# Shaping a minibinder against a HicA family toxin

Our target is a HicA family toxin from a type II toxin-antitoxin system in Bacteroidota. The sequence we use may be just one domain of the protein.

Target sequence: MRITRNTQEKLQTILKDQGYSIRYEKGNFKGGYCVVQAQKMIIINKFHPLESKIGTLAEIIRDLEIDESALTPDQIKLVAQCKAEVA

The binder is a 92-residue minibinder.

Starting design: GNMTVKEVIEELKKIADELEKVAKKSKDEEKYMLIVVFLRAVIEDMKENPENVELIQDLEKGELVIKVGGKESPVNLKKLKKLIKKLEKEVQ

Computed backbone of the complex, before any changes:
């Protein structure tokens, strides 16, 4: 997966279309996500490097059951790339 | 009825403070502290830009969408309160 702002934006779009809010916040936390059925929110550590931000977004996509019915072919490929990185 | 901006700030602050107390005693502290970070960030946005706050509320479902400028932050008050009560029992 390419480490670019464009990749970051594409991952964010997929997650936002699934109903998640995404916030980049400062603080002393490892960086990560909180996916609780009561709250559809994603918190990314604002001060982490781009690679870590993308890694966190990809990890979230791997953990979710993404509804691919409305995704473009490019988005489906990107979701598959996220899922393949764990295997 | 619908909540005012001031009432939402106070309620979110109460929830964030309560959640932080139980989260620090939980095995999953880091996960629940991310929710605290989120809630406090939303409160800060509202306080810094009170004239640009819009609230979309369905309080029968406990649903809020807090808009500050172009940034939307969905929150479910009922589900957050249920989570706190669940965690309080688990850490007792």
């Amino acid at each position: 997966m390419r480490i670019t702002r464009n990749t970051q934006e594409k991952l964010q779009t997929i997650l936002k279309d699934q109903g998640y809010s995404i916030r980049y916040e400062k603080g002393n936390f490892k960086g990560g996500y909180c996916v609780v059925q009561a709250q559809k929110m994603i918190i990314i550590n604002k001060f982490h490097p781009l690679e870590s931000k993308i890694g966190t977004l990809a990890e979230i996509i791997r953990d979710l059951e993404i509804d691919e019915s409305a995704l473009t072919p490019d988005q489906i490929k990107l979701v598959a790339q996220c899922k393949a990185e764990v295997a | 009825g619908n909540m005012t901006v001031k009432e939402v700030i106070e309620e979110l602050k109460k929830i964030a403070d309560e959640l932080e107390k139980v989260a620090k005693k939980s095995k999953d502290e880091e996960k629940y502290m991310l929710i605290v970070v989120f809630l406090r960030a939303v409160i800060e946005d509202m306080k810094e830009n009170p004239e640009n706050v819009e609230l979309i509320q369905d309080l029968e479902k406990g649903e809020l969408v807090i808009k500050v400028g172009g940034k939307e932050s969905p929150v479910n008050l009922k589900k957050l309160k249920k989570l706190i009560k669940k965690l309080e029992k688990e850490v007792q």

The site lies on the target's strands and adjoining loops, roughly from Ser21 to Ile43. It offers a hydrophobic patch of Tyr33, Cys34, Met41 and Ile43, along with the charged Arg23 and Glu25 and the polar Gln37 and Gln39. The binder meets it mainly with its second helix and third strand.

Every structure and binding effect we discuss is computed, and none is measured. Each step mutates the best design so far, which we call the parent.

## 1. L34D and E72L

As a result of L34D and E72L, predicted affinity falls sharply. In the parent, the binder's Leu34 rests against the target's Tyr33 and Ile43, while Glu72 on the third strand only grazes the target's Ser21. The variant cannot be placed reliably on the target. Burying a charged aspartate in a hydrophobic patch is a likely cost, though we cannot separate the mutations. We keep the parent.

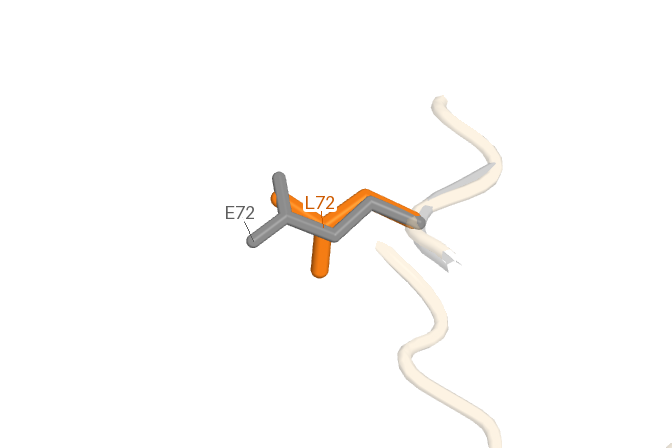
E72L, with the variant laid onto the earlier pose and no target residue near enough to draw; in close-ups the old side chain is gray, the new one orange and the target's residues blue. Only one of the repeated predictions is pictured each time, with dashes for its possible hydrogen bonds; the text follows the consensus of the predictions, so the two can differ.

## 2. L80Q

L80Q is expected to leave binding about as it is. Leu80, on the binder's third helix, skims the target's Gln39, and glutamine makes equally faint contact with Val36 and Gln37. With so little packing at stake, polarity seems to matter little here. The leucine stays.

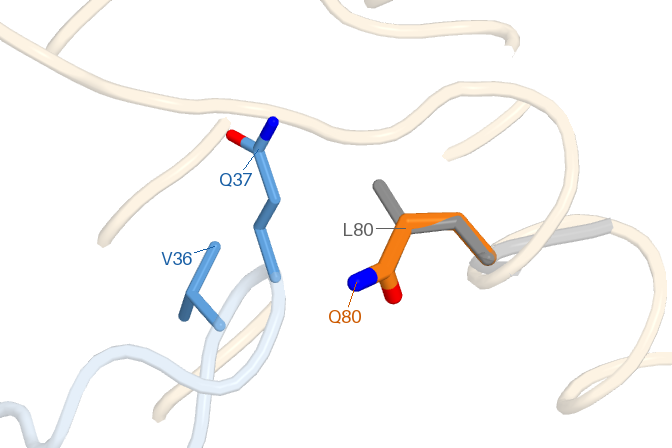
L80Q near the target's Val36 and Gln37, with the old binder laid onto the new pose.

## 3. I35V and K71E

Now the I35V and K71E variant versus the parent: they are predicted to bind about equally. The binder's Val35 keeps the isoleucine's packing on the target's Cys34 and Met41 and adds Val36, which the binder's Leu80 now also meets. Lys71 sits near a like charge, the target's Arg23. Glutamate removes that clash but finds no lasting partner. These changes bring no net gain, and neither mutation goes forward.

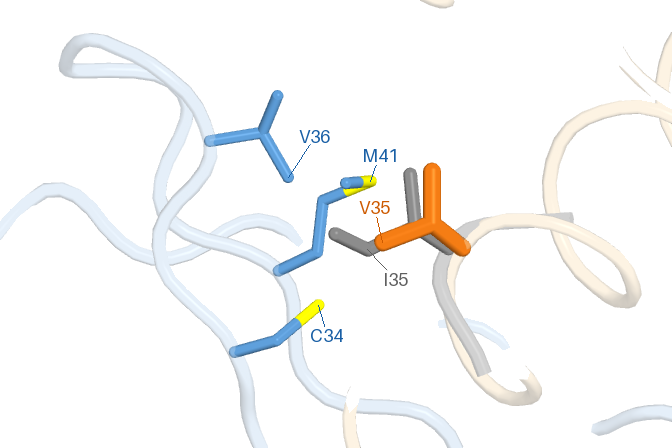
I35V beside the target's Cys34, Val36 and Met41.

## 4. L34Y and A41L

In simulations of the complex, the L34Y and A41L variant binds far less favorably than the parent. Both mutations enlarge side chains on the binder's second helix, where Leu34 meets the target's Tyr33 and Ile43, and Ala41 lies against Glu25. No trustworthy binding arrangement emerges. Perhaps the added bulk at one or both positions holds the helix off the strands. We drop both.

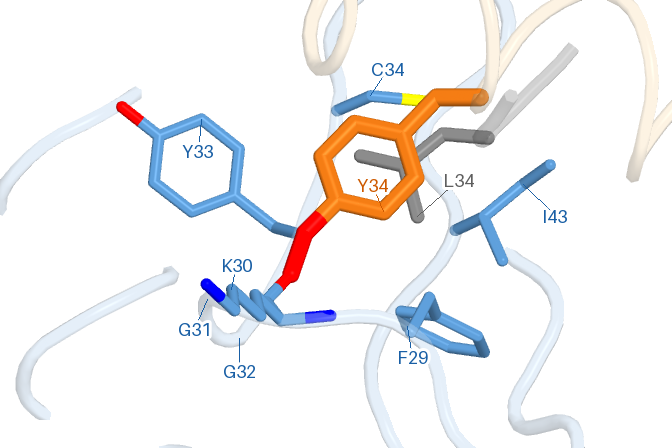
L34Y among the target's Phe29, Gly32, Tyr33, Cys34 and Ile43.

## 5. F38S and A41H

In this model, F38S and A41H appear to leave the binder much worse at binding the target. The binder's Phe38 covers the target's Arg23 and Met41, a reach that serine cannot match. Histidine, meanwhile, puts a ring where a methyl group faces Glu25. The variant's placement is uncertain, and lost packing, crowding or both could be responsible. The parent stands.

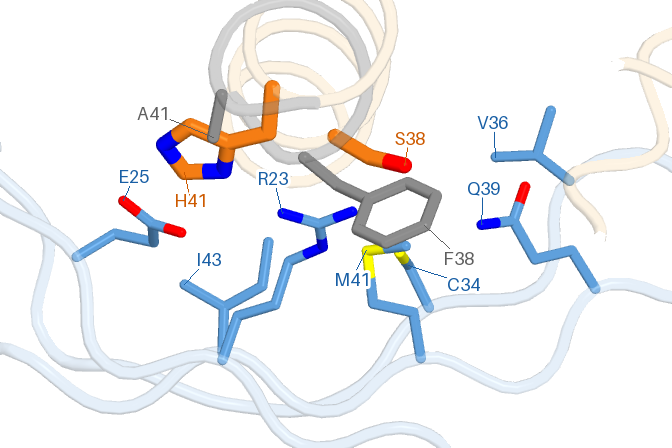
F38S and A41H facing the target's Arg23, Glu25, Met41 and Ile43.

## 6. E30L and V75N

As a result of E30L and V75N, computed affinity decreases. Both positions are peripheral: the binder's Glu30 brushes the target's Lys30, and its Val75 brushes Gln39. Yet the variant has no dependable docked structure. Leucine may forfeit a weak charge attraction, and asparagine suits a strand less well than valine, but such slight contacts do not settle the cause. Neither is kept.

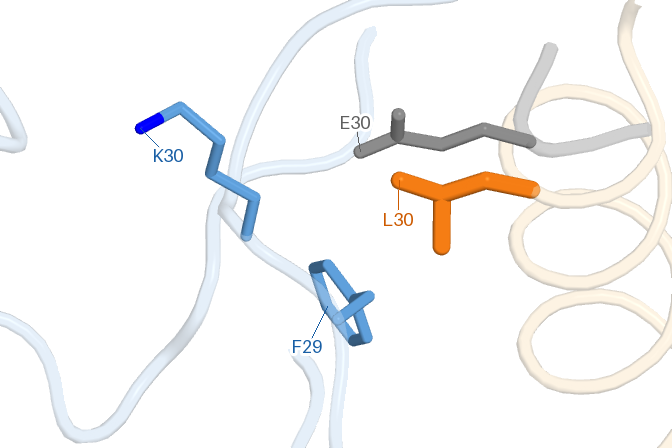
E30L near the target's Phe29 and Lys30, with the variant laid onto the earlier pose.

## 7. A41G and V42I

A41G with V42I is expected to improve binding. The binder's Ala41 rests on the target's Glu25, whereas Gly41 makes a backbone hydrogen bond to Arg23. Next door, the longer Ile42 packs against that arginine, which valine hardly reaches.

Elsewhere, the binder's Lys31 gains packing on the target's Cys34, and Phe38 on Ser21, although the binder's Glu44 comes close to the like-charged Glu25. The helix plausibly settles closer, which would also fit the losses in variants with bulk at position 41. The pair shares the credit and forms our new parent.

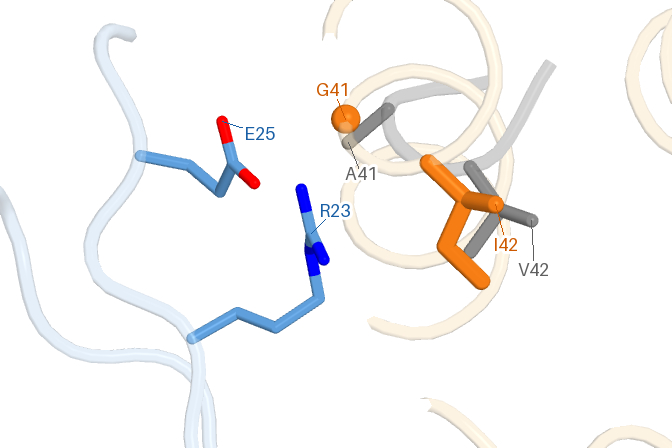
A41G and V42I beside the target's Arg23 and Glu25.

## 8. K79E

So, the K79E variant versus the parent: the variant is predicted to bind much more tightly. Lys79, on the binder's third helix, packs on the target's Gln37 and hydrogen bonds to its backbone. Glutamate keeps the packing and loses the bond, so the contacts do not explain the gain. Longer-range electrostatics could contribute, but that is conjecture. K79E joins the parent.

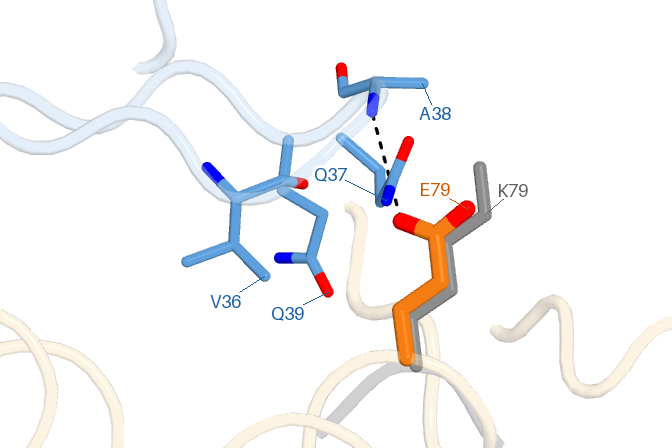
K79E beside the target's Val36, Gln37, Ala38 and Gln39.

## 9. L34V

In simulations, the L34V variant binds far less favorably than the parent. The binder's Leu34 lies across the target's Gly32, Tyr33 and Ile43. The shorter valine keeps Tyr33 and Ile43 but trades Gly32 for Cys34. That may mean a poorer fit among these neighbors, though it is a small change for so large a loss. The parent is unchanged.

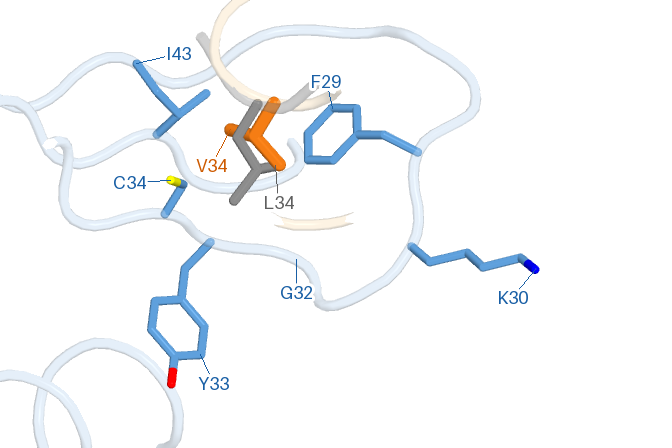
L34V among the target's Gly32, Tyr33, Cys34 and Ile43.

## 10. L34V and I35V

In this model, L34V together with I35V appears to leave the binder better at binding the target. Val34 now keeps the leucine's contacts with the target's Gly32, Tyr33 and Ile43 and adds Cys34. Val35 packs on Cys34 and Met41, as isoleucine does, and the binder's Tyr32 also reaches Cys34.

Only I35V distinguishes this variant from the previous one, so it turns a predicted loss into a gain. Yet it gives no net benefit in step 3, alongside Leu34 and Glu71. Shortening both neighbors may let the helix sit evenly on the patch. We carry both forward.

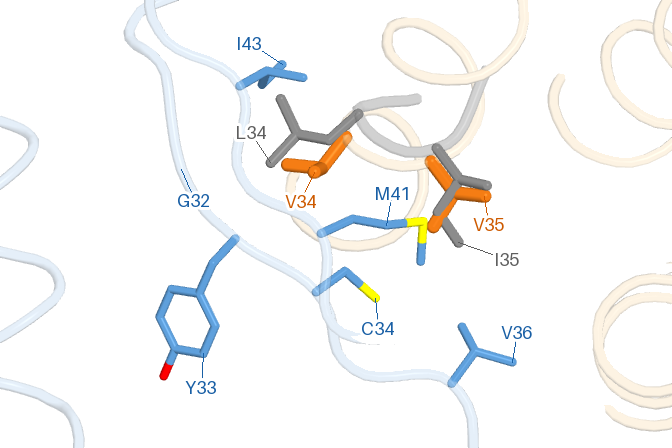
L34V and I35V against the target's Gly32, Tyr33, Cys34, Met41 and Ile43.

## 11. K71Q

As a result of K71Q, predicted affinity increases. The binder's Lys71 holds a positive charge near the target's Arg23. Neutral glutamine removes it and hydrogen bonds to the backbone of the target's Ile22. Charge relief and the new bond could both contribute. Gln71 becomes part of the parent.

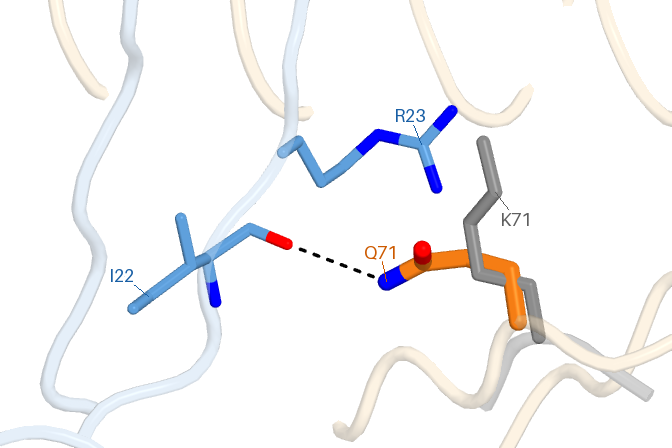
K71Q beside the target's Ile22 and Arg23.

## 12. L80I

L80I is expected to make little difference to binding. Leucine and isoleucine at this binder position both sit at the fringe of the target's Val36 and Gln39. As with glutamine earlier, the side chain seems too loosely engaged for the swap to matter. We retain Leu80.

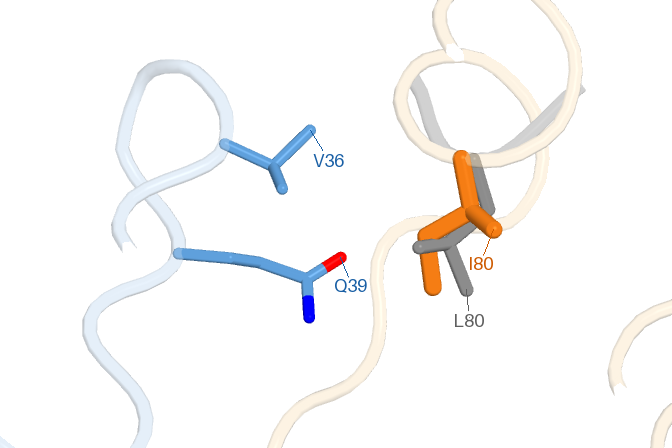
L80I near the target's Val36 and Gln39.

## 13. V34L and V53A

Next, the V34L and V53A variant versus the parent: the variant is predicted to bind much more weakly. The binder shifts on the target. Its restored Leu34 keeps Ile43 but leaves Gly32, Tyr33 and Cys34 for Phe29 and Gly31. Position 53, on the binder's first strand, has no stable target contact with either residue. Leucine may fit poorly beside Val35, or alanine may loosen the binder's own fold. Both mutations are set aside.

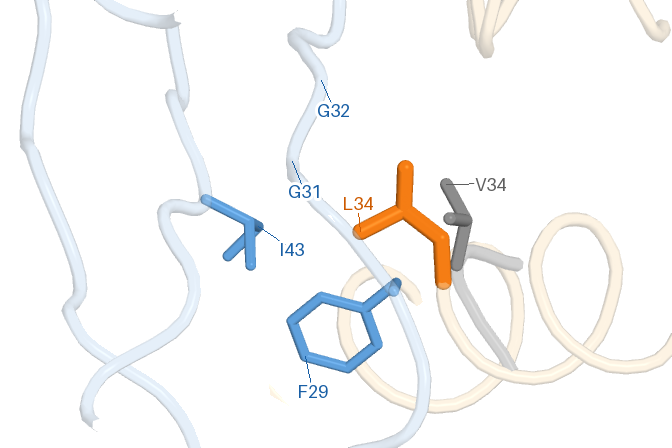
V34L with the target's Phe29, Gly31, Gly32 and Ile43, with the old binder laid onto the new pose.

## 14. Q71V

In simulations, the Q71V variant binds about as favorably as the parent. The binder's valine gives up glutamine's hydrogen bond to the target's Ile22 and only grazes Arg23. So the bond looks dispensable, and the gain in step 11 may owe more to removing lysine's charge. Glutamate also removes it in step 3, without a gain, but with another mutation and a different parent. Gln71 stays.

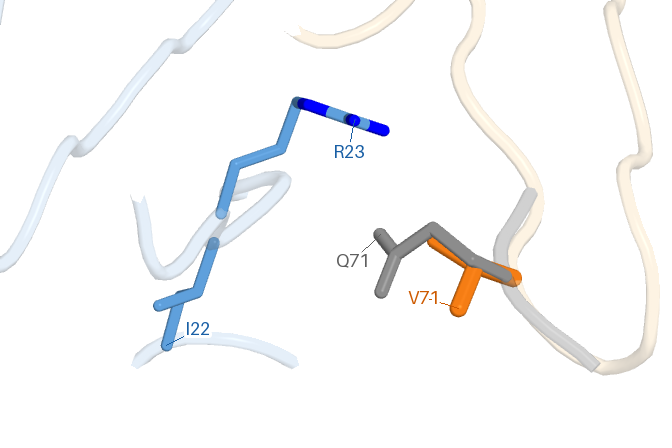
Q71V beside the target's Ile22 and Arg23.

## 15. I42Q

In this model, I42Q appears to leave the binder worse at binding the target. The binder's Ile42 presses against the target's Arg23, while glutamine makes only glancing contact. The hydrogen bond from the binder's Ser73 to Arg23 also disappears. Arginine has a hydrocarbon stem, and isoleucine may brace it so that its charged tip can meet polar partners. We keep Ile42.

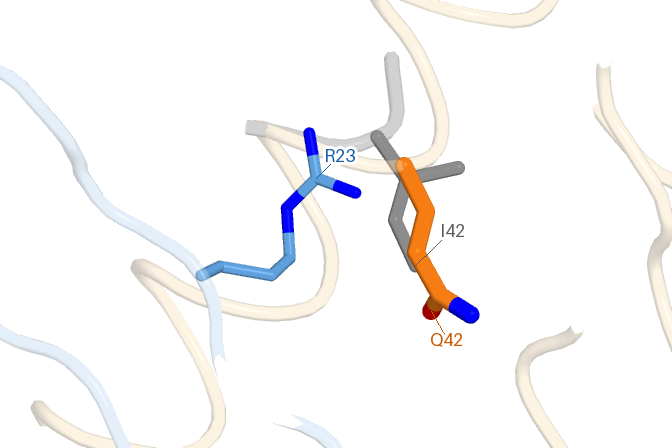
I42Q beside the target's Arg23.

## 16. P74Y and L80M

As a result of P74Y and L80M, modelled affinity decreases. In the parent, the binder's Pro74 lightly touches the target's Ser21 and Gln39, and Leu80 skims Val36 and Gln39. Tyr74 packs on Gln39 and forms a backbone hydrogen bond with it, while Met80 packs on Val36. These closer contacts do not account for the loss, though giving up proline's rigidity might. Neither mutation is adopted.

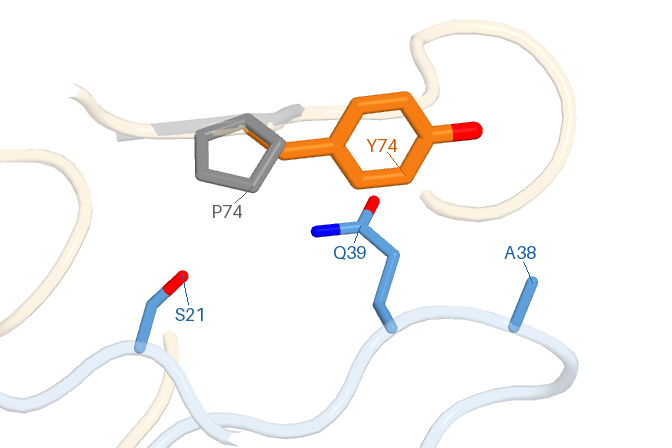
P74Y near the target's Ser21, Ala38 and Gln39.

## 17. K31W and V75Y

K31W with V75Y is expected to weaken binding greatly. The binder's Lys31 packs on the target's Cys34, and Val75 sits at the margin of Gln39. With large aromatic rings at both positions, the model finds no convincing way to seat the binder. Crowding is plausible, but we cannot assign it to either ring. The parent remains.

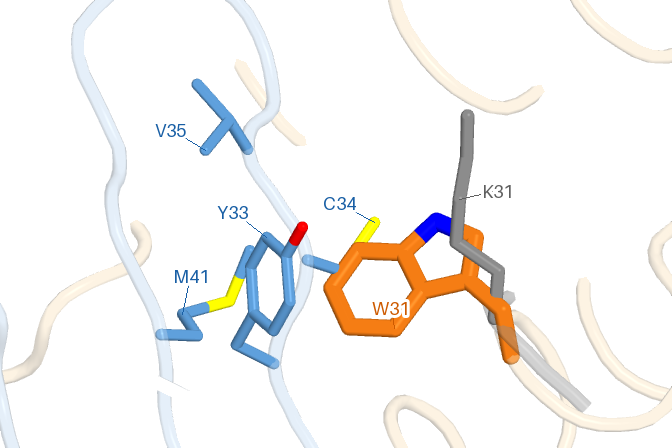
K31W near the target's Tyr33, Cys34, Val35 and Met41, with the variant laid onto the earlier pose.

## What this target wants

The best design comes from step 11 and carries L34V, I35V, A41G, V42I, K71Q and K79E. It is predicted to bind far better than the start, with a confidently modelled interface.

Final design: GNMTVKEVIEELKKIADELEKVAKKSKDEEKYMVVVVFLRGIIEDMKENPENVELIQDLEKGELVIKVGGQESPVNLKELKKLIKKLEKEVQ

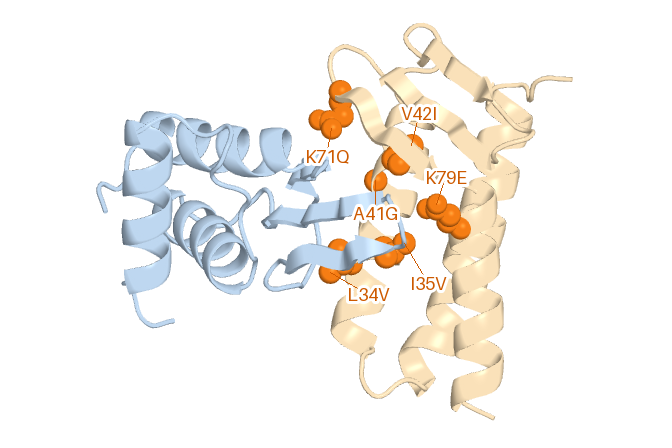
The whole final complex, with the target pale blue, the binder pale orange and the side chains that differ from the start as orange spheres.

The predictions favor a compact hydrophobic face on the binder's second helix. Val34 and Val35, taken as a pair, cover the target's Gly32, Tyr33, Cys34, Met41 and Ile43, while the binder's Lys31 and Tyr32 also meet Cys34. Val37 lies against the target's Glu25, Phe29 and Ile43, and the ring of Phe38 spans Ser21, Arg23, Met41 and Ile43.

Around the target's Arg23, they favor both packing and polar partners. The binder supplies a tiny Gly41 with a backbone hydrogen bond, a hydrophobic Ile42, a salt bridge from Asp45 and a hydrogen bond from Ser73. A neutral glutamine or valine suits nearby position 71.

At the edge, the binder's Asn76 engages the target's Gln39, and Leu83 packs on Val36. Glutamate is strongly favored over lysine at binder position 79, against Gln37, while position 80 tolerates glutamine or isoleucine.

The predictions advise against shortening binder position 34 alone, or placing glutamine at 42 or lysine at 71. With less certainty, because the mutations come in pairs, they also disfavor charge or a ring at 34, bulk at 41, serine at 38, and replacing Pro74, Val75 or Lys31 with large aromatic residues.